Design review of a nanobody against DNA polymerase III subunit chi

The binder covered a surface of Agaribacter DNA polymerase III subunit chi made of helices, a short stretch of strand and several loops, where aromatic and proline side chains lay among acidic and basic ones. The binder was a 126-residue nanobody (VHH). All structures and outcomes here were computed, and none was checked by experiment.

Target sequence: MPSQVIFHELDASVDDAAAILSLAIALIEQGFDAKRYTTVVCADKAQAEAVDELLWQNPADRFIPHALYGEGDDKPVPVEIIWQQALSSGGKIRNRRLIVNMSMEMIENFHQIECIHDFVPSDTTEKANARARYANYKNAQCNMSFNKAKSN

Starting binder sequence: EVQLVESGGGLVQPGGSLRLSCAASGRDSNINQEAWFRQAPGQEREFVAGIRWSGNRTLYADSVRGRFTNSRDNSKNTLYLQMNSLRAEDTAVYYCAAQGPDEPEEDNFEDDVDYWGQGTLVTVSS

Residues are numbered sequentially along each chain, without an antibody numbering scheme. At the start, the binder's CDR1 and framework lay against target W56 and F63, its CDR2 arginines paired with target D52, E53 and E71, and its CDR3 reached across target F32, Y37, P65 and P78. Each mutation was made on the best design so far, called the current lead.

Trial 1. Per the model, P104→L in CDR3 probably did not alter affinity for the target. The proline had rested against target Y37 and P76, and the leucine kept only the contact with Y37. Neither the rigid ring nor its contact with P76 seemed essential. The starting design remained the current lead.

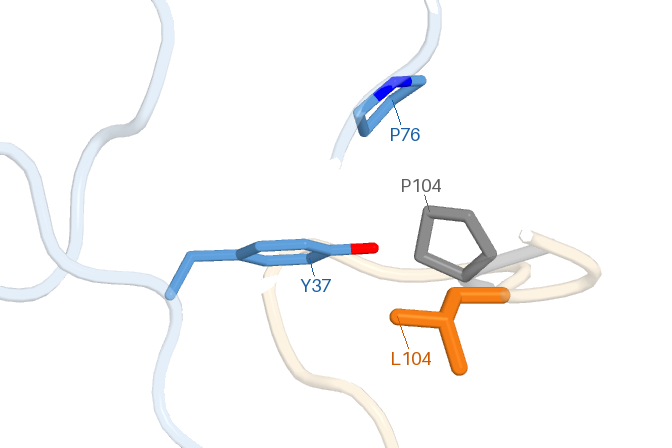
P104→L beside target Y37 and P76, with the old side chain in gray, the new one in orange and target residues in blue. In every panel, a dashed line is a polar contact in that particular model; the description keeps to bonds found in a majority of the models.

Trial 2. In terms of predicted binding, E34→M in CDR1 made the binder superior to the current lead. Both side chains only grazed target F63, so direct contact did not explain the gain. Elsewhere, binder R57 traded its salt bridges with target D52 and E53 for one with E49, binder D107 paired with target R97, and binder W116 met target D61. Replacing a charge with a nonpolar side chain may have helped the binder's loops settle differently. The mutation was carried forward.

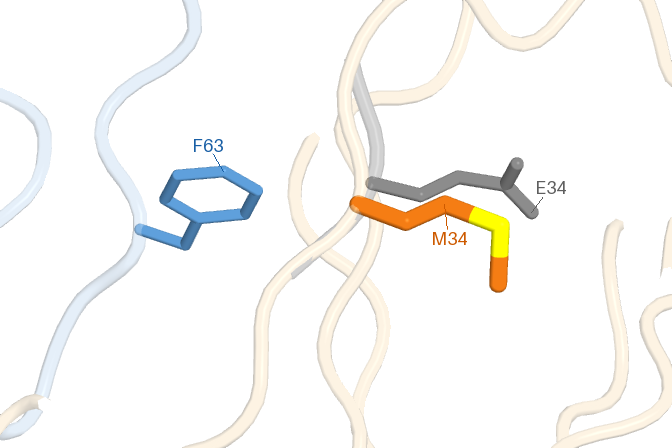
E34→M shown with target F63.

Trial 3. The computed binding verdict on Q99→D in CDR3 was a large improvement. Aspartate lay against target P65, as glutamine had. Around it, binder Q33 gained contact with target P65 and gave up a hydrogen bond to W56, binder F37 moved from target A60 to R62, and binder R45 formed a hydrogen bond to the backbone of target D61. Binder L59 left target Q57. The shorter side chain may have let the surrounding surface seat better, although its own contact offered no clear explanation. This design became the current lead.

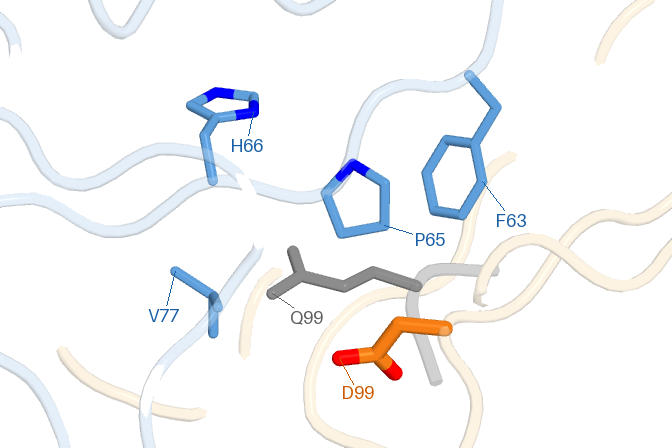
Q99→D among target F63, P65, H66 and V77.

Trial 4. Following D114→L in CDR3, the binder was predicted to bind the target more weakly. The aspartate had touched target F32, whereas the leucine lay against F63. Binder L59 and N108 picked up contacts with target Q57 and K35, respectively, but binder D112 lost its salt bridge to K35 and binder R45 its bond to the target D61 backbone. The added hydrophobic bulk apparently did not repay the loss of these polar links, and the mutation was dropped.

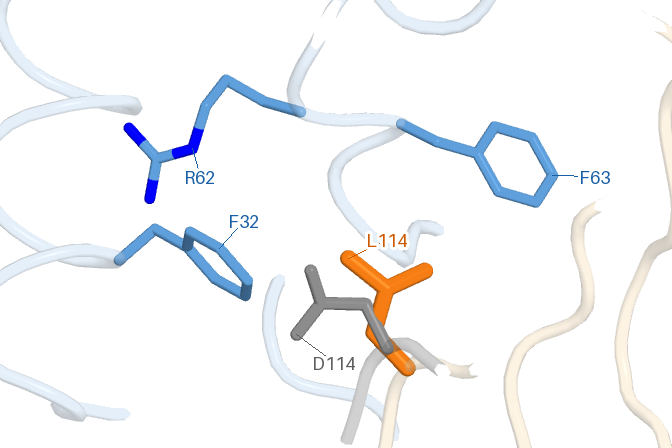
D114→L near target F32, R62 and F63.

Trial 5. Upon S54→Y in CDR2, the complex was expected to form less readily. The serine had made a hydrogen bond to the backbone of target E71, while the tyrosine spread over target E71, G72 and D73 without that bond. The salt bridge from binder R57 to target E49 and the hydrogen bond from binder N108 to target R97 also disappeared. A small polar side chain seemed to suit this acidic loop better than a broad ring, and S54 stayed.

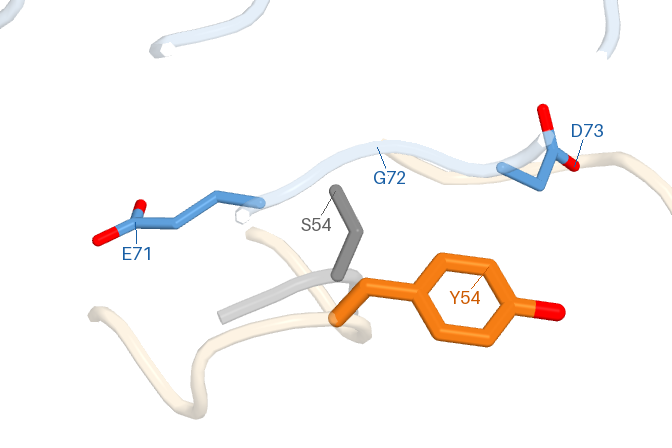
S54→Y alongside target E71, G72 and D73.

Trial 6. The modelled outcome of E106→N in CDR3 was a complex of about the same stability. Either residue merely brushed target Y37, and no other contacts changed. The negative charge probably contributed little at the edge of the interface. The current lead was retained.

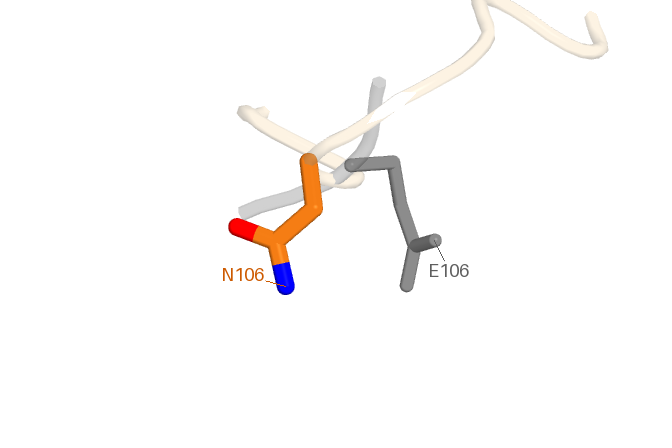
E106→N, with no target residue close enough to be drawn.

Trial 7. Per the model, D112→Y in CDR3 probably lowered affinity by a wide margin. The aspartate had formed a salt bridge with target K35, which the tyrosine replaced with packing against target F32 and P65. Binder F37, R45 and R57 also lost their respective links to target R62, D61 and E49. The charge pair may have held CDR3 in a position that aromatic packing could not maintain. The mutation was set aside.

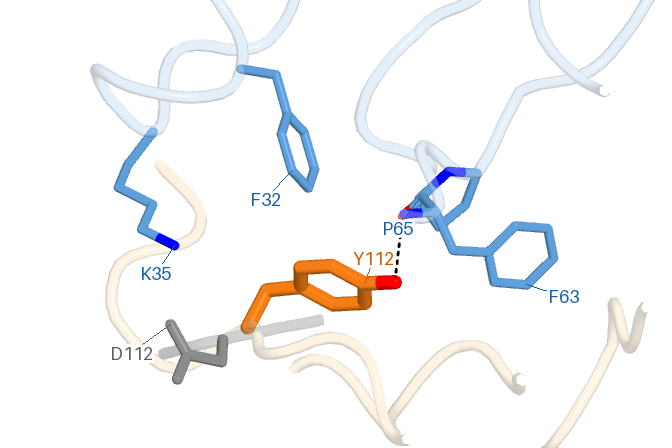
D112→Y with target F32, K35, F63 and P65.

Trial 8. In terms of predicted binding, A98→I in CDR3 made the binder far inferior to the current lead. Neither residue made more than glancing contact with target F63. Binder D114 gained contact with F63, but binder F37, R45 and R57 lost the same links as in the previous trial. The branched side chain may have crowded the base of CDR3 and disturbed the interface indirectly. A98 was kept.

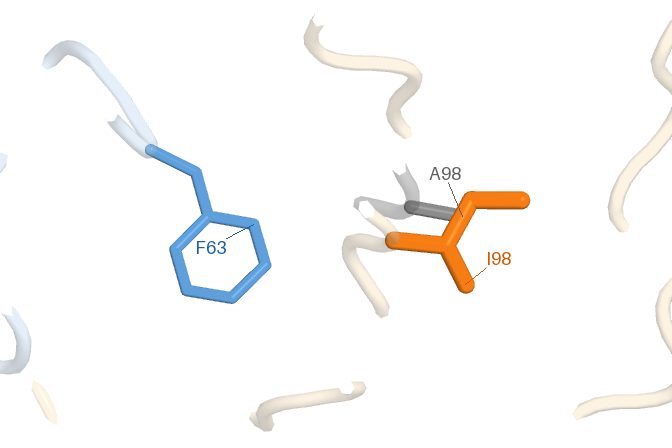
A98→I shown with target F63.

Trial 9. The computed binding verdict on Q33→A in CDR1 was a steep decline. The glutamine had nestled against target W56, F63 and P65 while hydrogen bonding to both the backbone and the side chain of target H66. Alanine still touched W56 and F63 but reached neither P65 nor H66, and binder F37 and R45 shifted toward target A60. The site appeared to need both the length and the amide of glutamine, so the current lead stood.

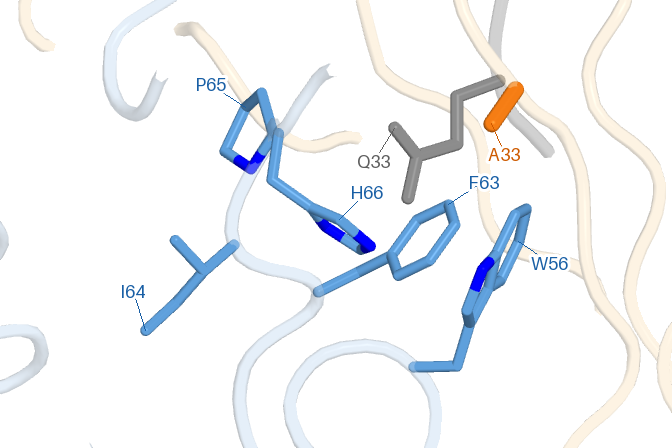
Q33→A among target W56, F63, P65 and H66.

Trial 10. Following Q33→G, the binder was predicted to bind the target far more weakly. The model could not place this variant reliably, so no new contacts could be described. Glycine removes the entire side chain that had engaged target W56, F63, P65 and H66, and it also makes a backbone more flexible. Taken with the alanine result, this suggested that Q33 was an anchor, and it was retained.

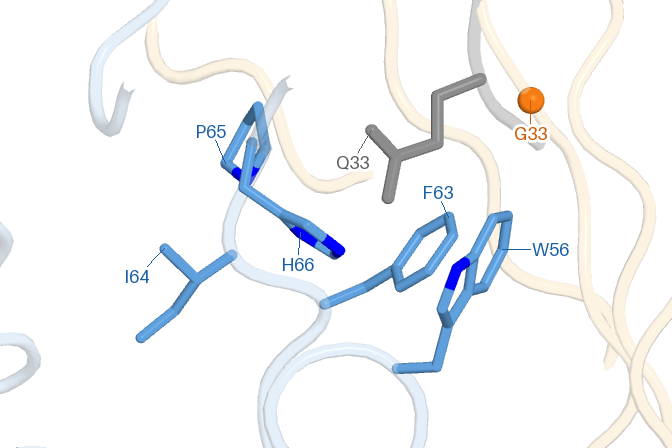
Q33→G shown with target W56, F63, P65 and H66.

Trial 11. Upon R52→F in CDR2, the complex was expected to form much less readily. The arginine had made salt bridges with target D52 and E71, bonded to the target H66 backbone and leaned on target W56 and A67. Phenylalanine preserved that packing and touched E71, but supplied neither charge nor a hydrogen bond donor. Binder R57 also lost its pairing with target E49. Packing alone seemed insufficient in this acidic patch, and the mutation was discarded.

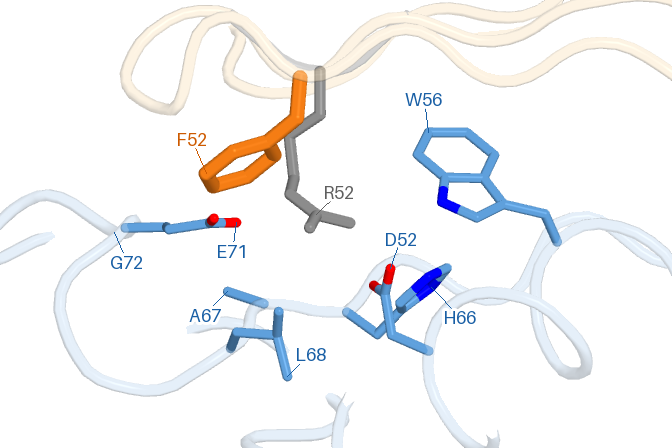
Binder R52→F among target D52, W56, H66, A67 and E71.

Trial 12. The modelled outcome of D99→M in CDR3 was essentially unchanged stability. Methionine kept the contact with target P65 and extended to V77 and P78, while binder D102 lost contact with target K75. Because a long neutral residue did as well as aspartate, the earlier gain over glutamine could not be put down simply to charge or shortness. The wider nonpolar contact may have made up for whatever aspartate offered. D99 stayed in the current lead.

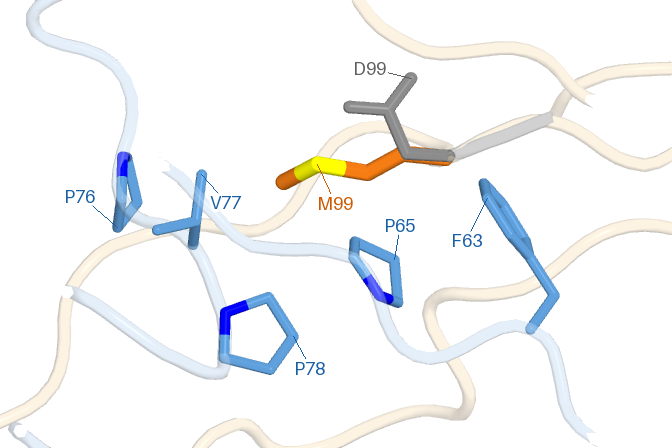
D99→M near target F63, P65, V77 and P78.

Trial 13. Per the model, F109→Y in CDR3 probably boosted affinity for the target. Tyrosine kept the backbone-to-backbone hydrogen bond with target K35 and the packing against K35, R36, Y37 and P78, but no longer touched target F32. Binder N108 gained contact with target R36 and lost its hydrogen bond to R97. A more polar ring may have suited this partly basic loop, though no hydrogen bond from the new hydroxyl to the target appeared. The mutation was carried forward.

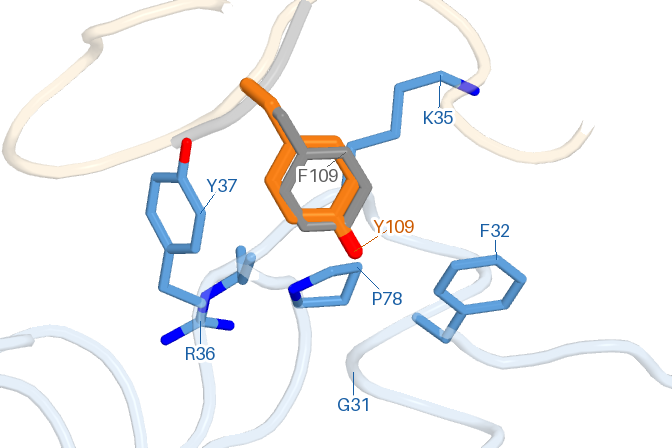
F109→Y beside target F32, K35, R36, Y37 and P78.

Trial 14. In terms of predicted binding, G50→Y in CDR2 left the binder far inferior to the current lead. Glycine had scarcely reached target W56, and tyrosine lay directly against it. However, binder N32 and S54 both lost their hold on target D73, and binder R57 switched from target E49 to D52. The ring probably took up room that the neighboring loops needed to sit closely on the target. G50 was kept.

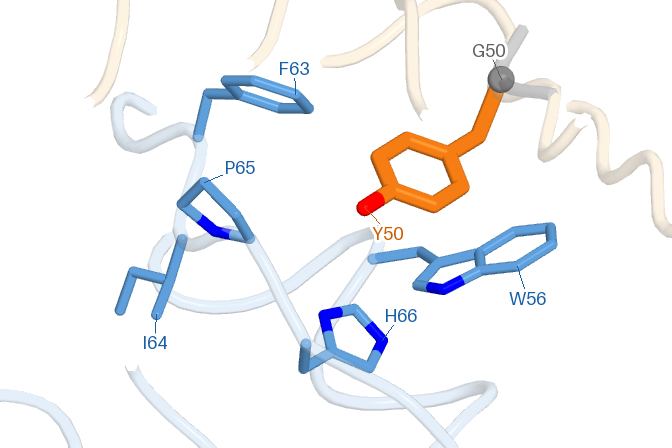
G50→Y with target W56, F63, P65 and H66.

Trial 15. The computed binding verdict on E103→L in CDR3 was that binding held steady. Glutamate had only skimmed target Y37 and P76, whereas leucine settled against both and against V77 and P78. Contacts elsewhere were reshuffled, including the loss of the salt bridge from binder R57 to target E49, which may have offset the added packing. The mutation was not adopted.

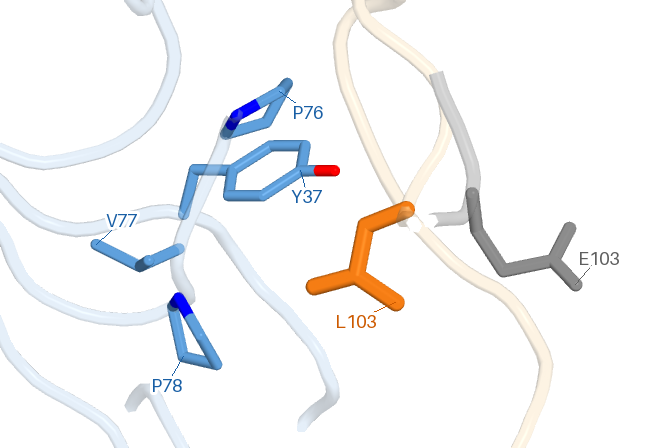
E103→L alongside target Y37, P76, V77 and P78.

The best design was the one from trial 13, carrying E34→M + Q99→D + F109→Y. It was predicted to bind far better than the starting design, and its interface was modelled with confidence.

Final binder sequence: EVQLVESGGGLVQPGGSLRLSCAASGRDSNINQMAWFRQAPGQEREFVAGIRWSGNRTLYADSVRGRFTNSRDNSKNTLYLQMNSLRAEDTAVYYCAADGPDEPEEDNYEDDVDYWGQGTLVTVSS

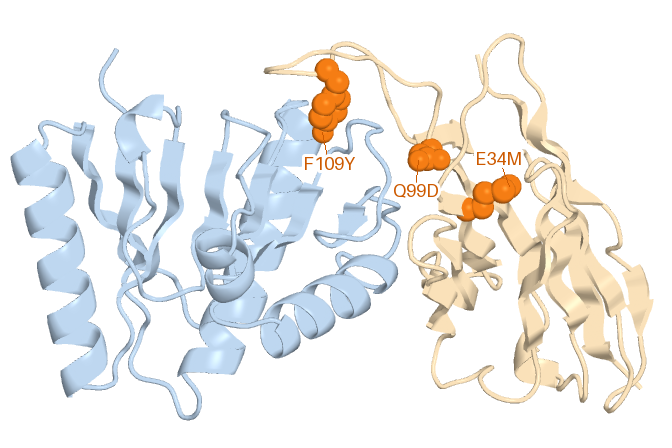
The whole final complex, with the target in pale blue, the binder in pale orange and the side chains of E34→M + Q99→D + F109→Y as orange spheres.

The predictions favored a binder that covered target W56, F63 and P65 while keeping specific polar links around them. That meant glutamine at binder position 33 to reach target H66, arginine at 52 for target D52 and E71, and aspartate at 112 for target K35. Binder F37, F47, V113 and W116 supplied nonpolar packing but were never varied. The model also preferred tyrosine to phenylalanine at binder position 109 and methionine to glutamate at 34. At 99 it favored aspartate, which paired with target K75 in the final complex, although methionine did about as well.

The predictions disfavored trimming binder Q33, replacing the charge of R52, D112 or D114 with a hydrophobic or aromatic side chain, and adding bulk at G50, S54 or A98. Binder positions 103, 104 and 106 each tolerated the one substitution tried, without benefit. Extra packing was no guarantee of better predicted binding on this surface, least of all when the new side chain gave up a salt bridge or hydrogen bond to make it.